# A minibinder against the AB hydrolase superfamily protein YdjP

YdjP is a bacterial protein of the α/β hydrolase superfamily. Its site here spans loops and helices, mixing exposed leucine, proline and tyrosine side chains with charged ones. Every structure below is a computer model of target and binder together, and every outcome is a prediction, not a measurement.

Target sequence: MDVYIERNGSGEPILFVHGAGGSSEYWYYQREYLKKHMEVLTIDLPGHGRSVGDGCKSIEEFREAVRETLKKLGVGKCYMAGHSMGGAIAMSFALTYPDLLKGIVLICTGARLRALPAILDGVMKDKEATIRMIIDYAFSHKTPKELKEKGFRDMMRSKAETIYDDFTACNRFDAMGPLKAIQVPSLIICGKDDLLTPPKYSEYLHGMISNSRLILIENAGHMVMLEKPEEVNNTILPFVAEIEKAHGAP

Starting binder: MRRLTTYYRIPLLRRDENGRRLYALVYEFEDSNGNIMYIVHIFDDDDDVYDFFLLTPEEFEEYLREARR

A model of the two together, with the target as the first chain:
Amino acid sequence: MDVYIERNGSGEPILFVHGAGGSSEYWYYQREYLKKHMEVLTIDLPGHGRSVGDGCKSIEEFREAVRETLKKLGVGKCYMAGHSMGGAIAMSFALTYPDLLKGIVLICTGARLRALPAILDGVMKDKEATIRMIIDYAFSHKTPKELKEKGFRDMMRSKAETIYDDFTACNRFDAMGPLKAIQVPSLIICGKDDLLTPPKYSEYLHGMISNSRLILIENAGHMVMLEKPEEVNNTILPFVAEIEKAHGAP
Amino acid sequence: MRRLTTYYRIPLLRRDENGRRLYALVYEFEDSNGNIMYIVHIFDDDDDVYDFFLLTPEEFEEYLREARR
Repeated sequence: MDVYIERNGSGEPILFVHGAGGSSEYWYYQREYLKKHMEVLTIDLPGHGRSVGDGCKSIEEFREAVRETLKKLGVGKCYMAGHSMGGAIAMSFALTYPDLLKGIVLICTGARLRALPAILDGVMKDKEATIRMIIDYAFSHKTPKELKEKGFRDMMRSKAETIYDDFTACNRFDAMGPLKAIQVPSLIICGKDDLLTPPKYSEYLHGMISNSRLILIENAGHMVMLEKPEEVNNTILPFVAEIEKAHGAP
Repeated sequence: MRRLTTYYRIPLLRRDENGRRLYALVYEFEDSNGNIMYIVHIFDDDDDVYDFFLLTPEEFEEYLREARR
């Protein structure tokens, strides 16, 4: 599996996993801040960004690609942060390989990630219009137009087939039954203005995952890590520090 | 462009295939073209996500008529 990961910094490893149609570029603000405090890995999932080859058609296939990549890189026990589809990958990973995780960060995601039919019906027919629609729903109305246009350009770099397969994988994902089995410490982050996976989705995750904390971020939508990067960073770092203190406890 | 984001919970009389009651969480918003649209998330009584779709005002009005019948 030819999967690109960018590694920066040193110390405890955290892997950031992007959502449907995305790439490691979505984590720029997290990487630049957090690399000063820990080892930050940002992945381009199969078929995305700098990762050559075909994408995956299920969350489980993405999970296994991530697992194999971490193994090849000699990355041991780590934190995993996932946005949207990447959150589904992180939950699936926590259910399958809990011993490889110190904790997870679930960002604007849910136990089911139903895809809008308009995305599946449209992306192969008119990629530009479909991506424009996604961007309209993904960002808070309070978010500057320039950032929304950057989000649009970034997603336009993905192949239509890749976006279709990503949303199909999301549409099939269902962790409702096994969710209570997640035992690793979990941080759940959601933008209050998220229309694609509204706070109710994150509230459900928090209610079902016993060792979890929920943070709702004002004035941000589905792309919270881009819209309010300082708030996201300042939530992740203390979460990791608390877990590291507990693991290193006297 | 005016932005309208209001949400509300609408109990539904229909049940899923497992007999659970459903409710809708509805967001009204204005898209980038100025169109008023409705994003509807369907949950069951255990707050499990059941469905998710986007409706025009006409489709939303019809949905309410059918769902609350």

The binder has 69 residues, so residues numbered above 100 belong to the target. Each design is made from the best one so far, called the parent, and its edits carry forward only if it replaces that parent.

## The surface around Leu195 and Tyr201

The first design pairs Phe43Glu with Asp46Met. Binder Phe43, on strand 3, rests against target Lys200 and Tyr201, while loop residue Asp46 grazes Tyr204. In terms of predicted binding, the pair is a step backward from the parent. The binder cannot be placed reliably, so no contacts explain the loss.

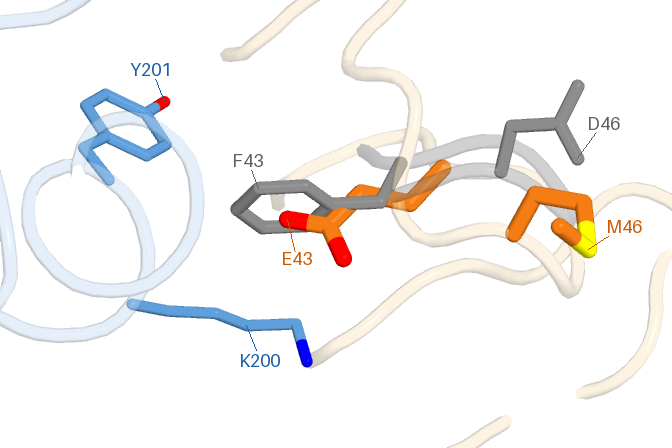
Phe43Glu and Asp46Met near Lys200 and Tyr201, with old side chains gray, new ones orange and target residues blue. Throughout, dashed lines are the polar contacts of just the one model drawn; the text counts only contacts that most of the models share.

Ile39Leu alters a strand 3 residue lying against target Tyr137 and Leu195. When it is applied, contact with the target should strengthen, and this design becomes the parent. Leucine keeps both partners and adds Leu116, probably because branching farther from the backbone suits this hydrophobic patch.

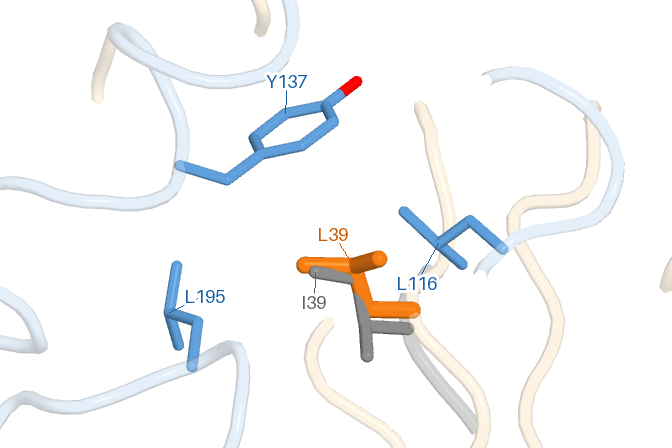
Ile39Leu with target Leu116, Tyr137 and Leu195.

Leu25Val, Tyr27Phe and Phe52Tyr come together. Leu25 has no stable partner, Tyr27 covers target Leu195 and Pro198, and Phe52, on strand 4, sits among Arg114, Leu116 and Leu196. With these edits, the binder is predicted to hold the target less firmly. Tyr52 hydrogen-bonds to the Arg114 backbone but leaves Leu196, possibly a poor trade. Contacts at 25 and 27 are unchanged.

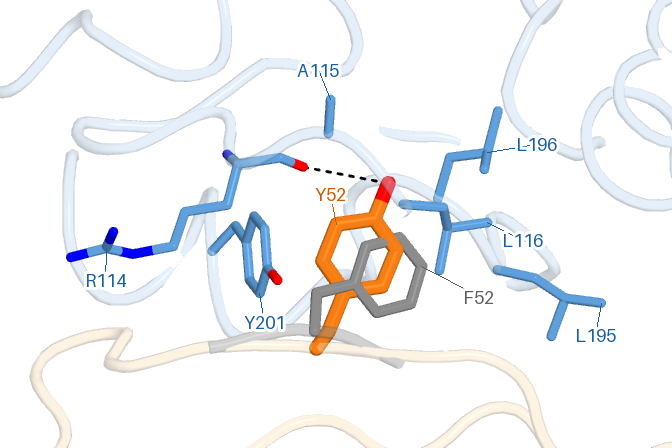
Phe52Tyr with target Arg114, Leu116 and Leu196.

Tyr27Phe alone removes the hydroxyl from the strand 2 ring over target Leu195 and Pro198. The computed read: probably no real difference in affinity, so the parent stays. Both contacts persist, suggesting that the hydroxyl is dispensable and the previous loss involves the other edits.

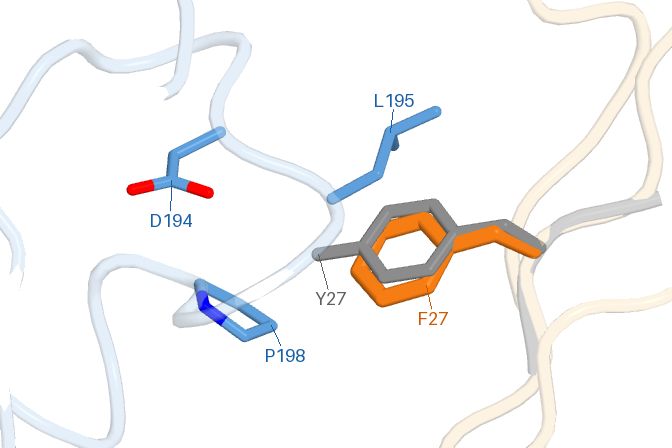
Tyr27Phe with target Leu195 and Pro198.

## Strand 4 and the N-terminal loop

Arg2Val and Asp48Gln change a loop residue with no lasting contact and a strand 4 residue that touches target Met176 and hydrogen-bonds to Tyr204. Carrying both, the binder is greatly improved in predicted binding and becomes the parent. Val2 meets His141 and Leu195, Gln48 still lies against Met176 and Tyr204, and binder Val49 gains Met176. Added nonpolar contact may explain the gain, though neither edit is isolated.

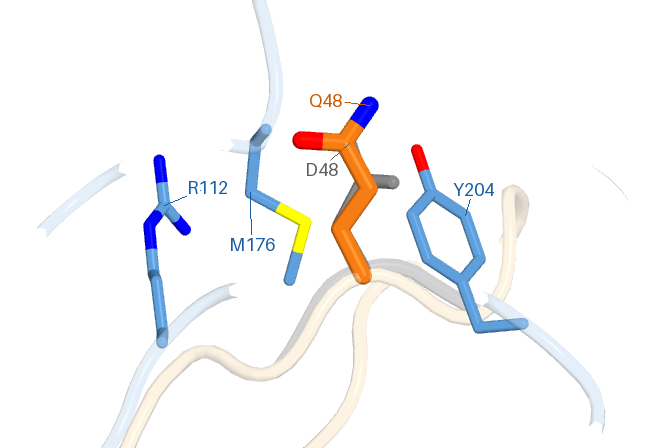
Asp48Gln with target Arg112, Met176 and Tyr204.

Val2Ala shortens the side chain on target His141 and Leu195, while Phe52Met replaces the ring among Arg114, Leu116 and Leu196. For modelled binding, this is a step back. Ala2 only brushes His141 and Met52 keeps just Leu116, so thinner packing is the likely cause.

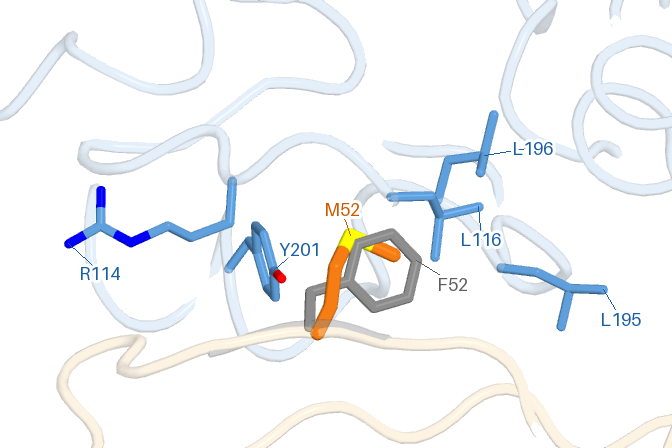
Phe52Met with target Arg114, Leu116 and Leu196.

Val49Tyr enlarges a residue that touches target Arg112, Met176 and Tyr201 and hydrogen-bonds to Arg112 through its own backbone. When it is applied, binding is expected to weaken sharply. Tyrosine keeps those contacts and adds hydrogen bonds to the Ala111 and Arg112 backbone, but binder Leu39 loses Tyr137 and Ser32 loses its backbone bond to Asp136. The bulky ring may shift the whole binder.

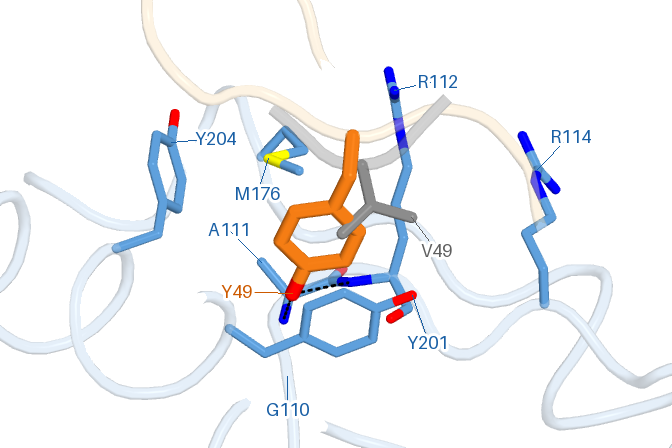
Val49Tyr with target Ala111, Arg112, Met176 and Tyr201.

Leu54Arg puts a charge where leucine leans on target Tyr137. With it, the modelled binder holds the target about as firmly, and the parent stays. Arginine still lies against Tyr137 and also hydrogen-bonds to it; its aliphatic stem plausibly stands in for leucine.

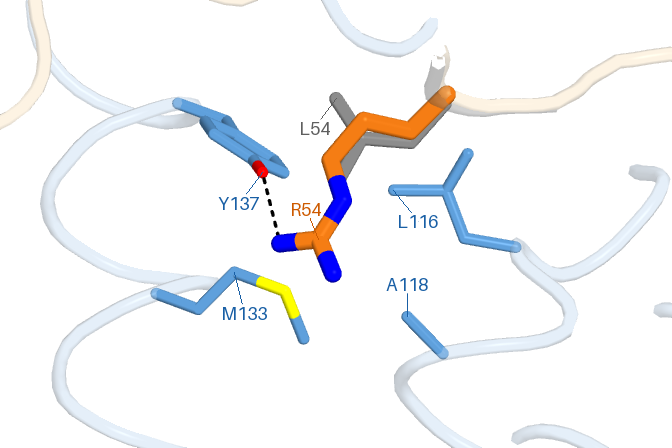
Leu54Arg with target Met133 and Tyr137.

## The sheet across Tyr201, Leu196 and Tyr137

Phe43Ala strips the ring from target Lys200 and Tyr201, and Gln48Asn shortens the side chain on Met176 and Tyr204. The computed read: probably a large loss in affinity. No trustworthy bound arrangement emerges, so blaming lost packing is only a guess.

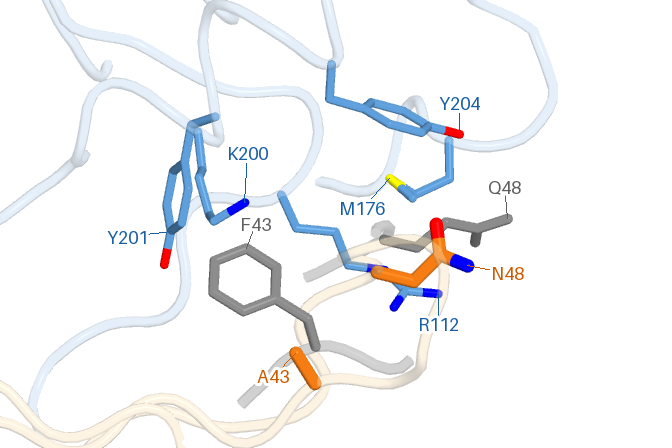
Phe43Ala and Gln48Asn with target Met176, Lys200, Tyr201 and Tyr204.

The next design combines Leu4Ile, Phe43Asp and Phe52Leu. Leu4 has no regular partner, Phe43 meets target Lys200 and Tyr201, and Phe52 meets Arg114, Leu116 and Leu196. Carrying these, the binder is severely impaired in predicted binding. Ile4 reaches Leu195, and Asp43 forms a salt bridge with Lys200 and a hydrogen bond with Tyr201, but Leu52 retains only Leu116. The new polar bonds apparently cannot make up for lost aromatic packing.

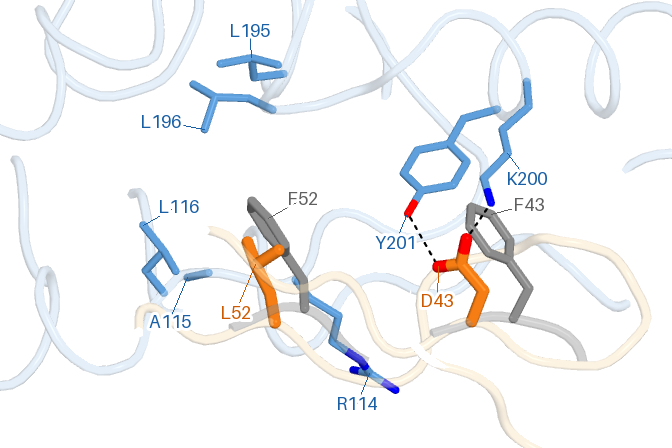
Phe52Leu and Phe43Asp with target Leu116, Leu196, Lys200 and Tyr201.

Val2Gln, Asp51Arg and Leu54Ile alter, respectively, the contact with target His141 and Leu195, a faint touch on Arg114, and the contact with Tyr137. In terms of predicted binding, they are a long step backward. The complex is too uncertain to show why.

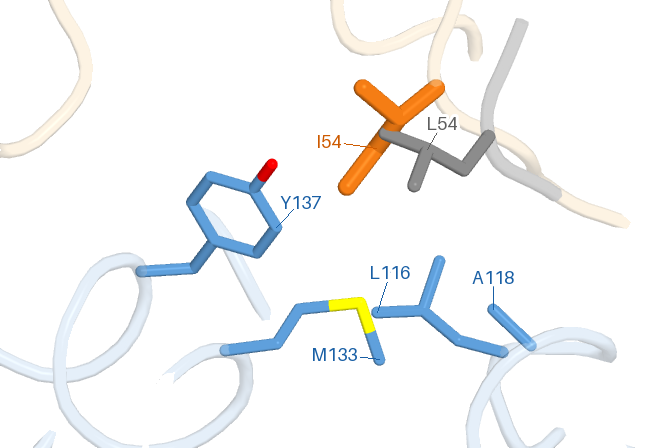
Leu54Ile with target Leu116, Met133 and Tyr137.

Tyr27Phe returns with Phe29Pro and Phe52Gln. Tyr27 covers target Leu195 and Pro198, Phe29 touches Tyr137 and Leu195, and Phe52 contacts Arg114, Leu116 and Leu196. When these are applied, contact with the target should weaken. Positions 27 and 29 keep their partners, while Gln52, like tyrosine earlier, trades Leu196 for a hydrogen bond to the Arg114 backbone. Proline, lacking a backbone NH, may also disturb strand 2.

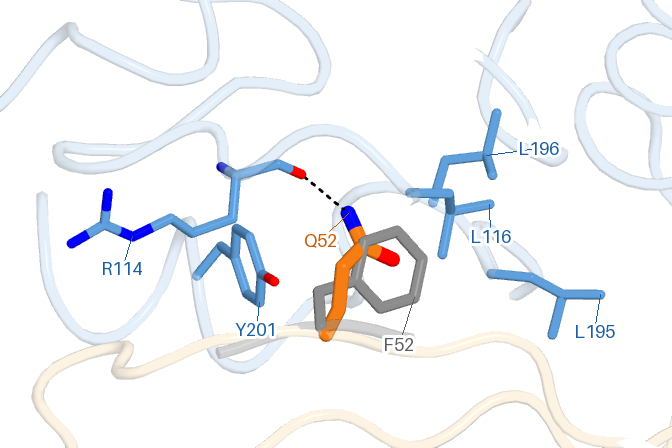
Phe52Gln with target Arg114, Leu116 and Leu196.

## Strand 2 and the rim

Arg9Glu reverses a strand 1 charge that has no settled contact, and Phe53Ile replaces a ring skimming target Leu116 and Pro117. With both, the binder is predicted to hold the target more firmly, and it becomes the parent. Glu9 takes over the salt bridge to Lys200 from binder Asp47, while Ile53 only grazes Leu116. Better charge matching is plausible, but the edits are not separated.

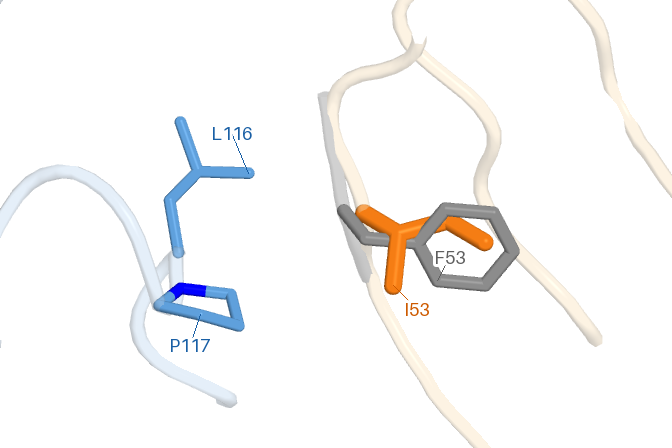
Phe53Ile with target Leu116 and Pro117.

Tyr27Met and Ser32Leu change the ring over target Leu195 and Pro198 and a loop residue just reaching Asp136. The computed read: probably a loss in affinity. Met27 keeps both partners, and Leu32 presses against Asp136. A flexible chain may fit less snugly than a ring, or leucine may hinder solvation of the carboxylate.

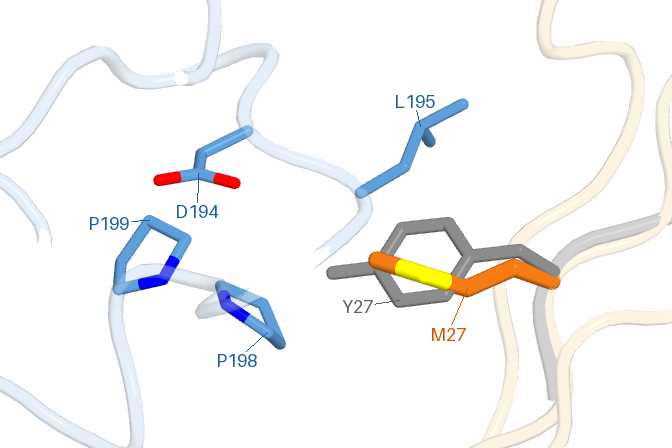
Tyr27Met with target Leu195 and Pro198.

Ile53Leu reshapes a side chain at the fringe of target Leu116. Carrying it, the binder is essentially unchanged in predicted binding, and the parent stays. Leucine makes the same glancing contact, so branching seems unimportant here.

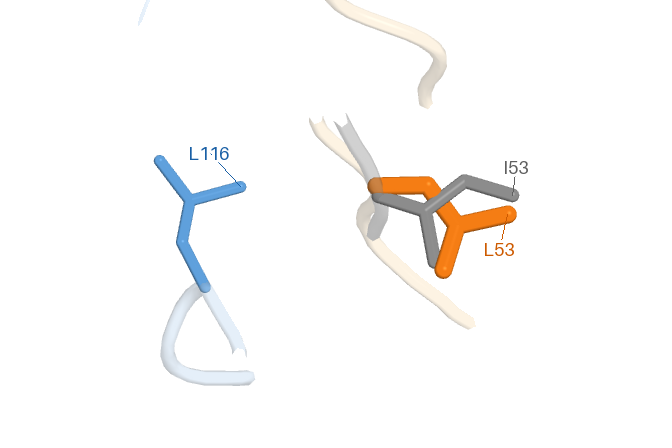
Ile53Leu with target Leu116.

Tyr27Phe, Phe29Val and Phe60Tyr are applied together. Tyr27 lies on target Leu195 and Pro198, Phe29 on Tyr137, and helix residue Phe60 has no consistent contact. In terms of predicted binding, the set is an improvement and becomes the parent. The edited positions keep the same partners, leaving the gain largely unexplained, although binder Arg3 picks up His141. Valine's preference for strands might contribute.

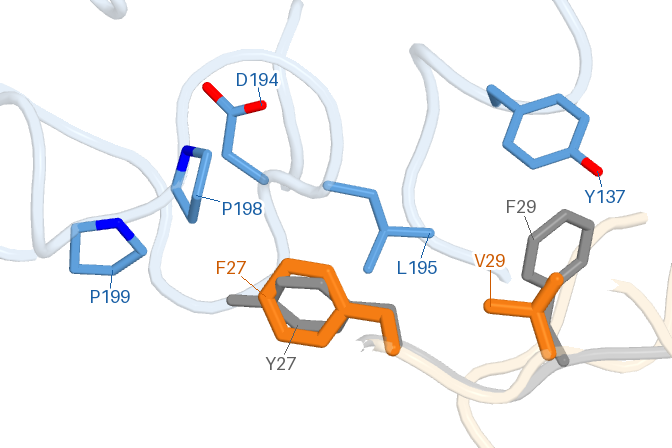
Tyr27Phe and Phe29Val with target Tyr137, Leu195 and Pro198.

Met37Arg and Ile53Leu affect a strand 3 residue skirting target Tyr137 and a residue now resting on Pro117. When they are applied, predicted binding should persist about unchanged, so the parent stays. Both new side chains repeat the old contacts, which suggests tolerant rim positions.

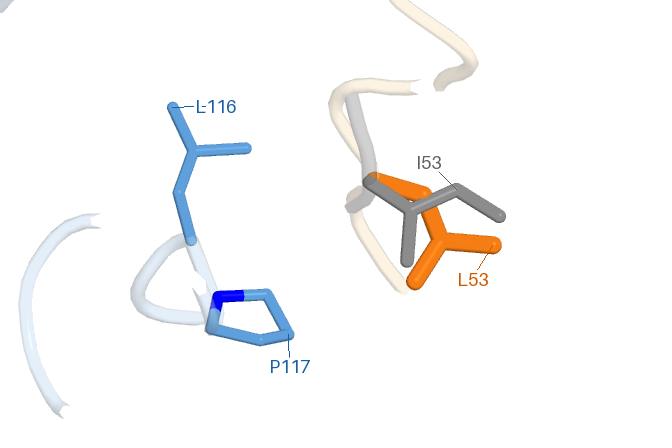
Ile53Leu with target Leu116 and Pro117.

Ile42Val, Asp46Ile and Tyr50Asp come together. Ile42 has no firm partner, Asp46 brushes target Tyr204, and the Tyr50 backbone hydrogen-bonds to Arg114. With these, the binder is expected to hold the target about as firmly, and the parent stays. The contacts survive, probably because they depend little on these side chains.

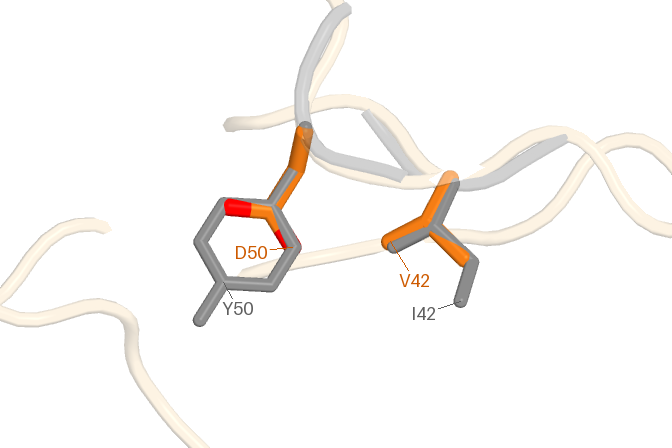
Tyr50Asp and Ile42Val, with no target residue near enough to draw.

## The whole interface

The best design carries Arg2Val, Arg9Glu, Tyr27Phe, Phe29Val, Ile39Leu, Asp48Gln, Phe53Ile and Phe60Tyr. Its interface is modelled with confidence, and its predicted binding is far better than that of the starting binder.

Final sequence: MVRLTTYYEIPLLRRDENGRRLYALVFEVEDSNGNIMYLVHIFDDDDQVYDFILLTPEEYEEYLREARR

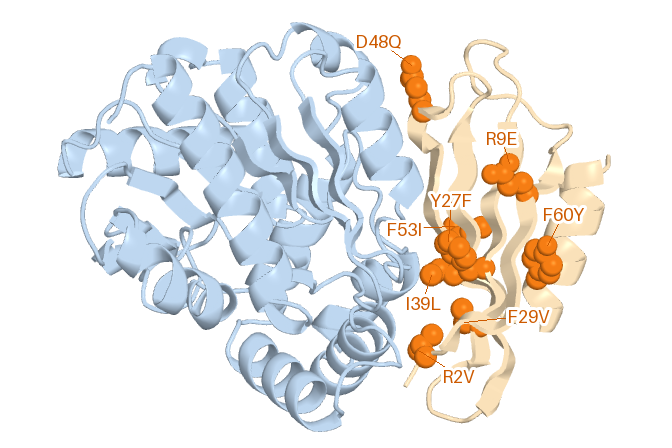
The final complex, with the target pale blue, the binder pale orange and side chains that differ from the start as orange spheres.

The predictions favor a largely hydrophobic sheet face over target Leu116, Tyr137, Leu195, Leu196 and Tyr201. On the binder, that means leucine at 39, either phenylalanine or tyrosine at 27, compact valine at 49, and phenylalanine at 43 and 52. Every design replacing either of those last two rings fares worse, though always alongside other edits. His41, never varied, hydrogen-bonds to Tyr201 and the Leu195 backbone, while the binder backbone at 49 and 50 bonds to Arg112 and Arg114.

Around this core, combined edits support valine at 2 and 29, glutamine at 48 beside Met176 and Tyr204, and glutamate at 9 facing Lys200. Positions 37, 42, 50 and 53 appear tolerant. The predictions argue against a bulky ring at 49, less certainly against proline in strand 2, and against giving up close nonpolar packing for an extra hydrogen bond or salt bridge.